The starting design is a 67-residue minibinder that lays its first helix across the helices of its target, a ferritin-like domain-containing protein, with a second helix and nearby loops completing the interface.

Target sequence: MDEIQQLMIDQLKDAHSAEKQALRGMAKMLKNASSQALKDCIQTHIDQTQKQVERVEQALEMVGGKPGRKVCEAMRGLIEEAQGEMGEHDKGPMMDVLIIAAAQRIEHYEIAAYGTMVTLAKAAGENKLADLLAKTLAEEKDTDGKLTEVAEGEVNPAFISHARGEDEEEEEEPANENRRGGRRRSA

Starting binder: QRRRRRRRFSPIEAEIVRRLIRLERRDNERYRDEGGEGDSREEVDREFLEFFPDDDPEQIEEIIRQA

Structure prediction before any mutation:
């Protein structure tokens, strides 16, 4: 077995472990998420990631390898951090921010991993393998972008508003002007 | 006691967890078929569900049974 084949097999075995770990982590994130937009994003990506496990197995077969027993240590660390933070907070706006942060770290690890495998496969002339893995790379980049959209459009504003307690539900009591003081309305 | 009844899985969450348990069982069976020690099915199920320690144990048992 040449070094190119062995390196690709080792990378694919690591990715197989990483994808399975990500699935377990996302299932827990889904249970802890409150924003429906965030839940929808996670649920869609769980479905994608199950297919990505199958795709890695297909890629392994193409290069003469099999899924291994070794655990991807990088993904283990990311999932452990995510679990620790989810265990320290109740469901709510802060939890949603923390979930997105953990999920995007996972996505960026996978973007790096698949990016490496795609460029290596291309350099080796393994164009079918490169095309197969590029599908996963594109899905991970798309998910990262969607998570940013959910963060910016809903989750982060909701957390900042909640943390400040400065929404329309605030009551202002005029100190000097009983009737001319500011009066807030619920919104 | 209160911890063991903290939350339940929605129907969607339960189906997702069943799918993931099946994946772990499949992978463990492959390792055993290759001559490895592997775990019993019960050990595989238990290790996977340790990700959900605060959930309803009766529902967890049903999820395992349906997977």

Along the binder's first helix, Ile16, Leu20 and Leu23 rest against target Ile46, Leu23 and Val53, respectively, with salt bridges on either side. Binder phenylalanines gather around target Arg24, Lys28 and Lys31. All structures and binding outcomes here are computer predictions rather than measurements.

Do F9E and I12R together bring about stronger binding than that of the starting design? Binder Phe9, in a loop, touches target Lys31, while Ile12, on the first helix, touches target Gln43. No, predicted binding weakens. Glu9 forms a salt bridge with Lys31 and Arg12 still meets Gln43, so these contacts offer no clear explanation, and neither mutation can be blamed alone.

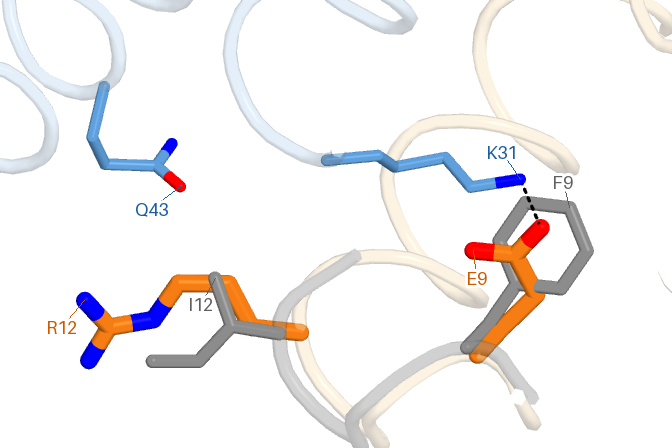
F9E and I12R beside target Lys31 and Gln43, with old side chains gray, new ones orange and target residues blue. Each close-up shows one of several predicted models, with close polar atoms joined by dashes; the text counts only contacts that most of the models share.

Is the interaction likely to be reinforced by R7K? The binder's loop residue Arg7 hydrogen-bonds to target Asn32 and the backbone of Lys31, close to the positive charges of target Lys31 and Lys91. No, it is predicted to stay about as it is, and the starting design remains the running best. Lys7 keeps only the Asn32 bond; reduced repulsion may offset the lost backbone bond.

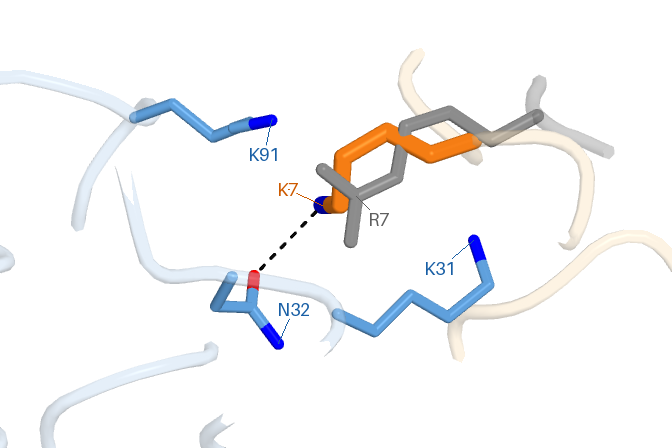
R7K with target Lys31, Asn32 and Lys91.

How does the pair E24A and D27G look for binding? On the binder's first helix, Glu24 forms salt bridges with target Lys20 and Arg24, and Asp27 also pairs with Lys20. Very poor: predicted binding deteriorates sharply, and the binder cannot be placed reliably on the target. Removing both acids probably spoils the charge match, and glycine may also loosen the helix.

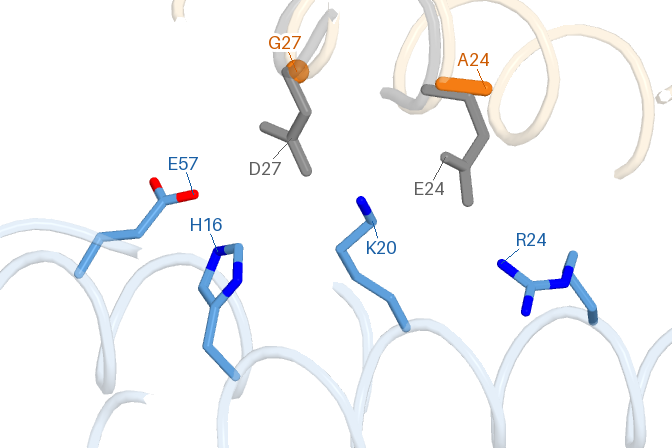
E24A and D27G laid onto the earlier design's pose, with target His16, Lys20, Arg24 and Glu57.

If we make F9I, replacing the binder's loop ring that lies against target Lys31, do we lose affinity? Yes, computed affinity falls. Ile9 finds no lasting contact with the target, which suggests that a shorter, branched side chain cannot reach the lysine as the ring does.

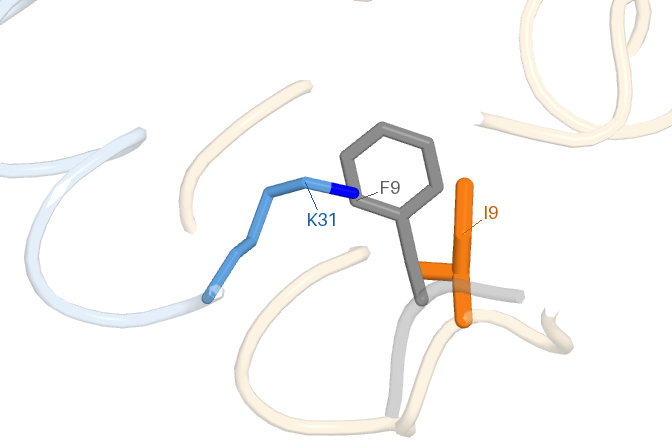
F9I next to target Lys31.

Binder Glu13, on the first helix, touches target Leu30 and forms a salt bridge with target Lys31. I'm curious: would you expect E13K to leave the target bound more firmly than the running best does? No, far less firmly in the prediction, with no trustworthy bound arrangement emerging. Reversing the charge plausibly turns attraction to Lys31 into repulsion.

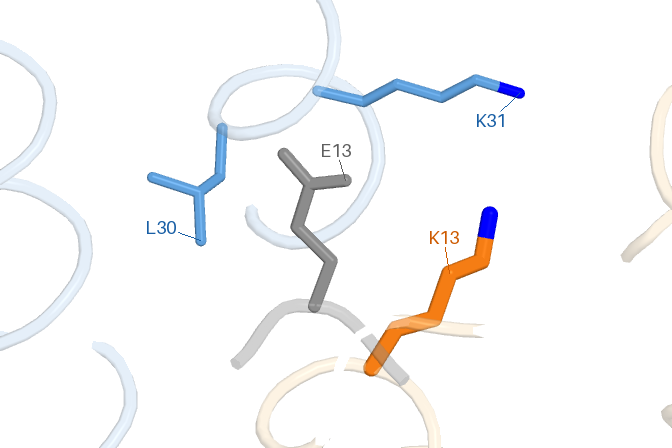
E13K with target Leu30 and Lys31.

Is binding gained or reduced with F48Y, which adds a hydroxyl to a ring on the binder's second helix that leans on target Arg24? Neither; predicted binding is essentially unchanged, and the mutation is not kept. Tyr48 leans on Arg24 too, so either ring seems to serve, even though binder Glu24 loses its salt bridge to that arginine.

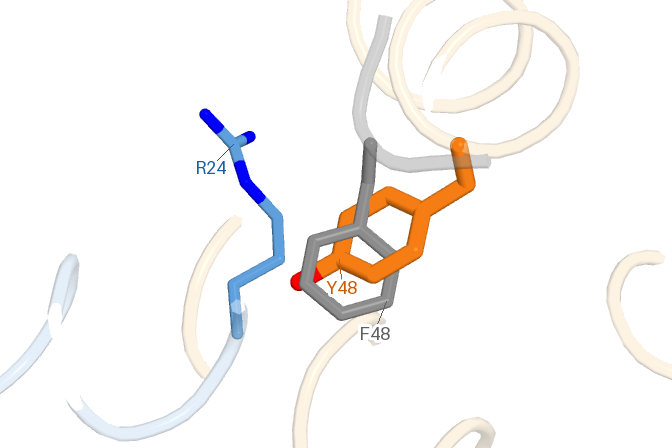
F48Y beside target Arg24.

Does V17L bring about stronger binding than that of the running best? Val17 sits on the binder's first helix without any consistent target contact. Yes, stronger binding is predicted, and this design becomes the running best. Leu17 makes no consistent contact either, but binder Leu20 now reaches target Arg24. The effect may be indirect, since leucine favors helices more than valine does and could adjust the binder's own packing.

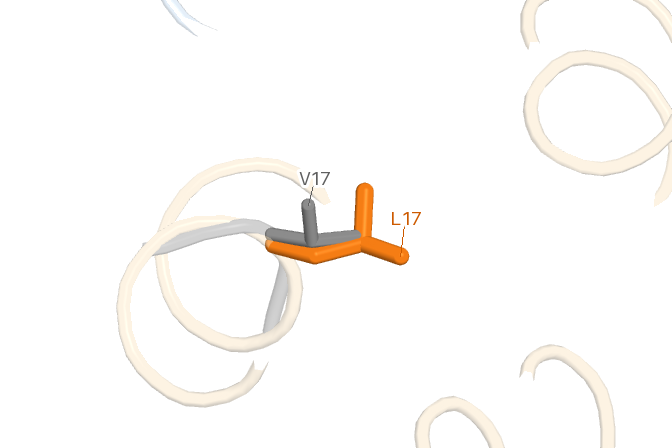
V17L, with no target residue near enough to be drawn.

Is the interaction likely to be reinforced by E13I, which replaces the binder's acid beside target Leu30 and Lys31 with a hydrophobic side chain? No, it is predicted to be severely undermined. Ile13 touches target Ala27 and Leu30 but leaves Lys31, and salt bridges from binder Arg19 to target Asp47 and binder Arg30 to target Glu57 disappear. With lysine also faring badly here, glutamate may help seat the whole helix.

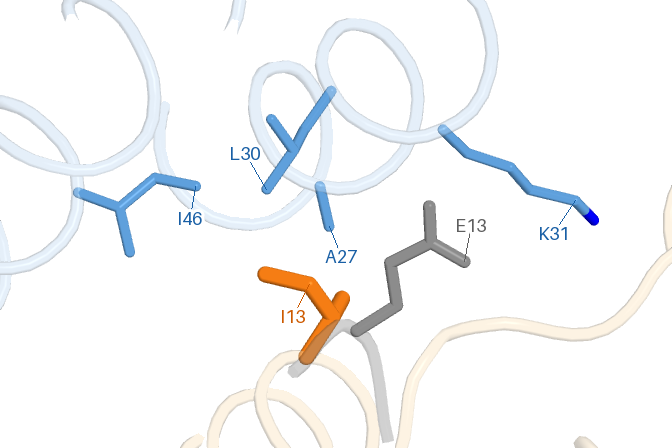
E13I among target Ala27, Leu30, Lys31 and Ile46.

How do I16L and L23I together look for binding? On the first helix, binder Ile16 contacts target Ile46, while binder Leu23 only grazes target Lys20, Leu23 and Val53. Poor; modelled binding deteriorates greatly. Leu16 reaches target Ala27, Ile46 and Gln50, and Ile23 meets Lys20, but the binder shifts and its Arg19 and Arg30 lose their salt bridges. Altered branching at either position may push the helix out of place.

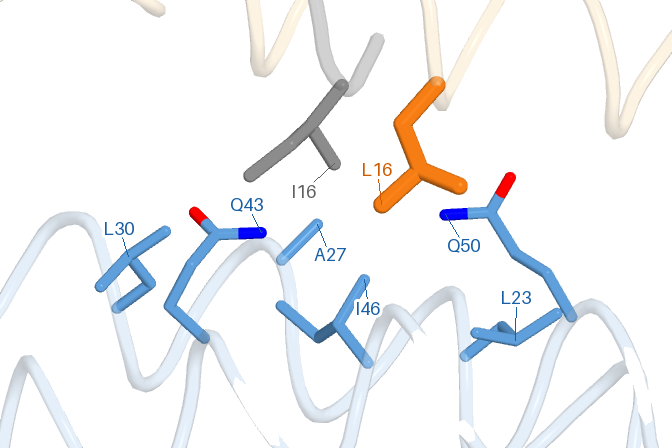
I16L with target Leu23, Ala27, Leu30, Gln43, Ile46 and Gln50.

If we make I12R by itself, where binder Ile12 now just brushes target Gln43, do we lose affinity? Yes, predicted affinity falls steeply. Arg12 gains a hydrogen bond to Gln43, but binder Arg19 again loses its salt bridge with target Asp47. The new bond may come at the expense of a more valuable pairing.

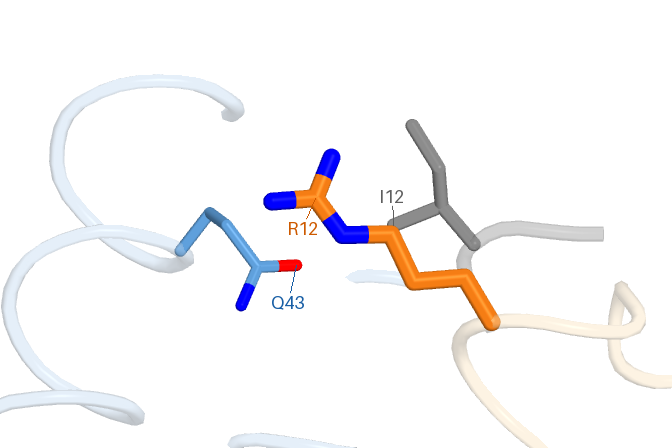
I12R beside target Gln43.

Binder Leu20, on the first helix, rests on target Leu23 and Arg24, and binder Glu47, on the second, forms a salt bridge with that arginine. I'd appreciate your insight: do L20I and E47S leave the target bound more firmly? Yes, more firmly by prediction, and both join V17L in the running best. Ile20 keeps the same partners, while Ser47 hydrogen-bonds to Arg24 through backbone and side chain. Target Lys20 gains contact with binder Leu23 but loses its salt bridge to binder Glu24. A better fit around Arg24 is plausible, though the credit cannot be divided.

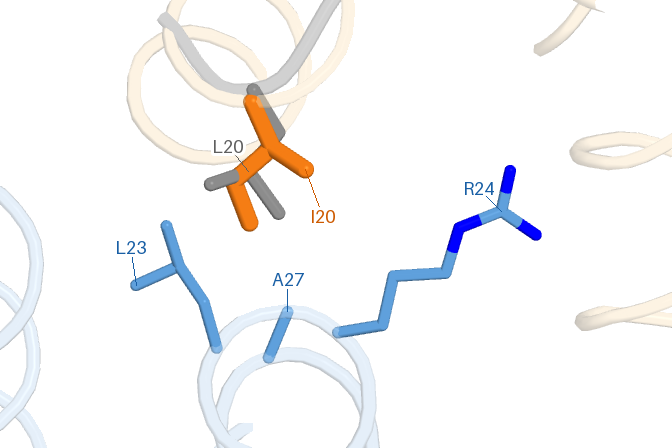
L20I with target Leu23, Arg24 and Ala27.

Is binding gained or reduced with Q1S and R8P? In the binder's opening loop, Gln1 has no regular partner, and the Arg8 backbone hydrogen-bonds to target Lys31. Neither; computed binding is about the same, and the running best stands. Ser1 stays free and Pro8 only skims Lys31. Binder Arg7 gains a backbone bond to Lys31, perhaps compensating, although binder Glu13 loses its salt bridge there.

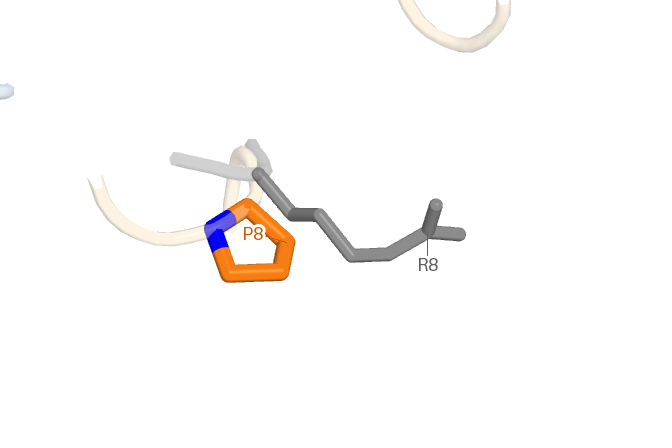
R8P, with no target residue close enough to appear.

Do R19K and F48D bring about stronger binding? Binder Arg19 pairs with target Asp47 and hydrogen-bonds to target Gln50, while binder Phe48 lies against target Arg24. No, predicted binding weakens drastically. Lys19 retains only a faint contact with Gln50. Asp48 forms a salt bridge with Arg24, but binder Ser47 loses its hydrogen bonds there. Lysine lacks arginine's broad bonding group and aspartate lacks the ring, so either mutation could be responsible.

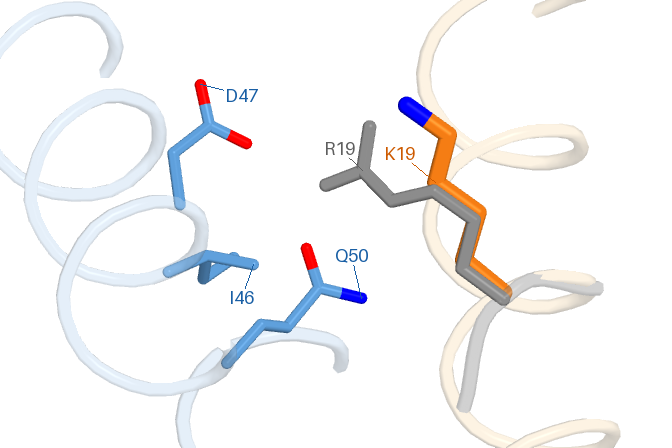
R19K with target Ile46, Asp47 and Gln50.

Is the interaction likely to be reinforced by E34Q, which neutralizes a first-helix acid paired with target Lys66? No, it is expected to remain much as it is, so Glu34 stays. Gln34 still touches Lys66 without the salt bridge, suggesting that this charge pair contributes little.

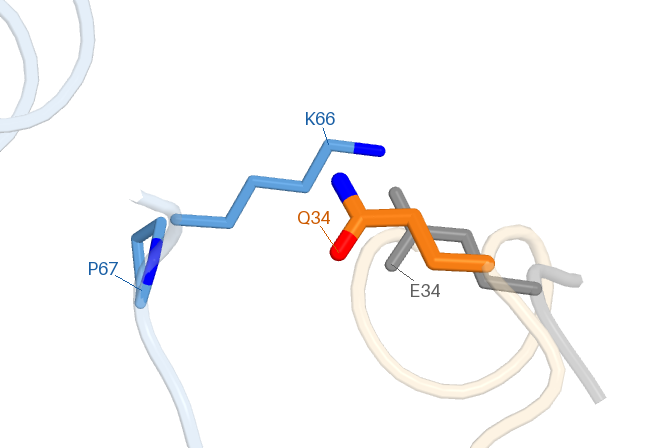
E34Q near target Lys66 and Pro67.

How do F9L and E24L look for binding, given that binder Phe9 touches target Lys31 and binder Glu24 pairs with target Arg24? Very poor, with a large predicted loss. Leu9 still meets Lys31 and Leu24 lies against target Lys20 and Arg24, but the salt bridges of binder positions 13, 24 and 34 are gone. Hydrophobic contact may be a poor substitute for the acid, though F9L could share the blame.

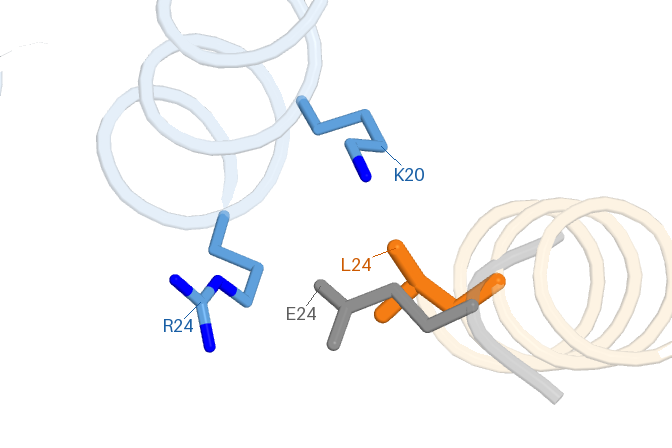
E24L beside target Lys20 and Arg24.

If we make D55N, removing the charge from a binder loop residue that forms a salt bridge with target Lys31, do we lose affinity? Yes, modelled affinity falls. Asn55 still touches Lys31, and binder Tyr31 moves from target Gly68 and Arg69 to Pro67. Because asparagine is nearly the same size as aspartate, the missing charge is the likely cause.

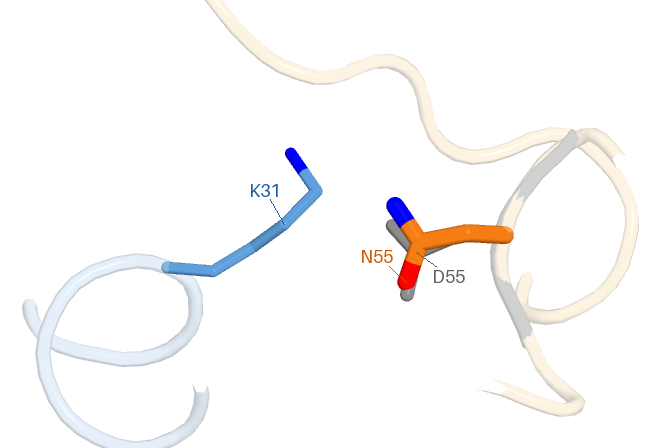
D55N next to target Lys31.

Binder Asp27 pairs with target Lys20 but also sits near the like charge of target Glu57. I'm curious what you think: does D27I leave the target bound more firmly? No, about as firmly in the prediction, and it is not carried forward. Ile27 nestles against target His16 and Lys20, so added packing and relief from repulsion may balance the lost salt bridge.

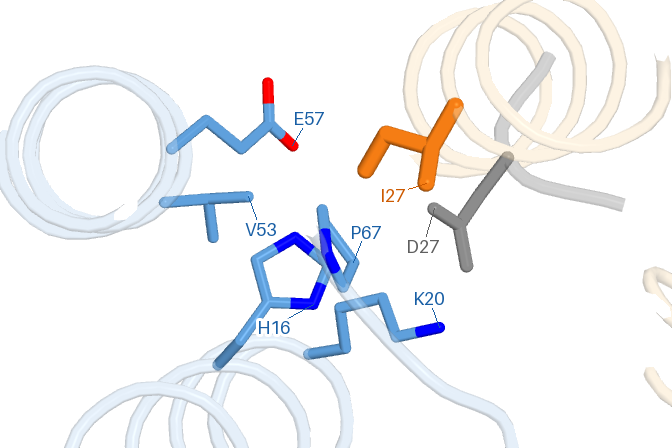
D27I among target His16, Lys20, Val53, Glu57 and Pro67.

The best design overall carries V17L, L20I and E47S. It is predicted to bind far better than the start, with a confidently modelled interface.

Its sequence: QRRRRRRRFSPIEAEILRRIIRLERRDNERYRDEGGEGDSREEVDRSFLEFFPDDDPEQIEEIIRQA

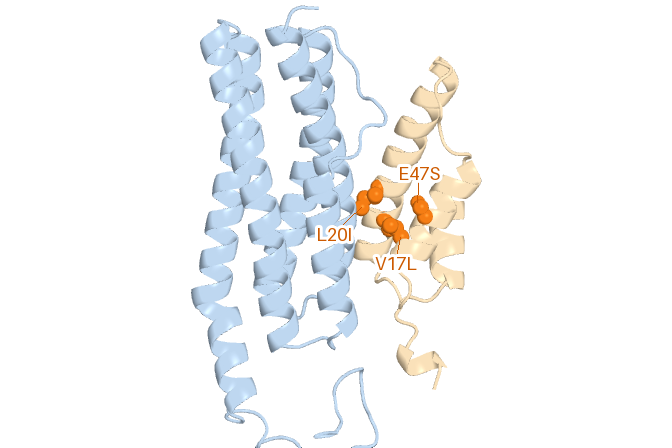
The whole final complex, with the target pale blue, the binder pale orange and side chains that differ from the start as orange spheres.

The predictions favor a binder that surrounds the target's Arg24, Lys28 and Lys31 with acids and aromatic rings. Target Lys31 is best served by binder Glu13, Asp55 and Phe9. Around target Arg24, they favor an acid at binder position 24, a ring at 48, and Ile20 together with Ser47, although much of that evidence comes from paired mutations. Leucine at binder position 17 appears to help indirectly, while positions 27 and 34 can do without their charge.

On the other flank, the predictions favor keeping binder Arg19 paired with target Asp47, since designs that lose this bridge fare much worse. They argue against lysine or isoleucine at binder position 13, arginine at 12, isoleucine at 9, neutralizing Asp55, swapping Ile16 and Leu23, and trimming Glu24 and Asp27 together.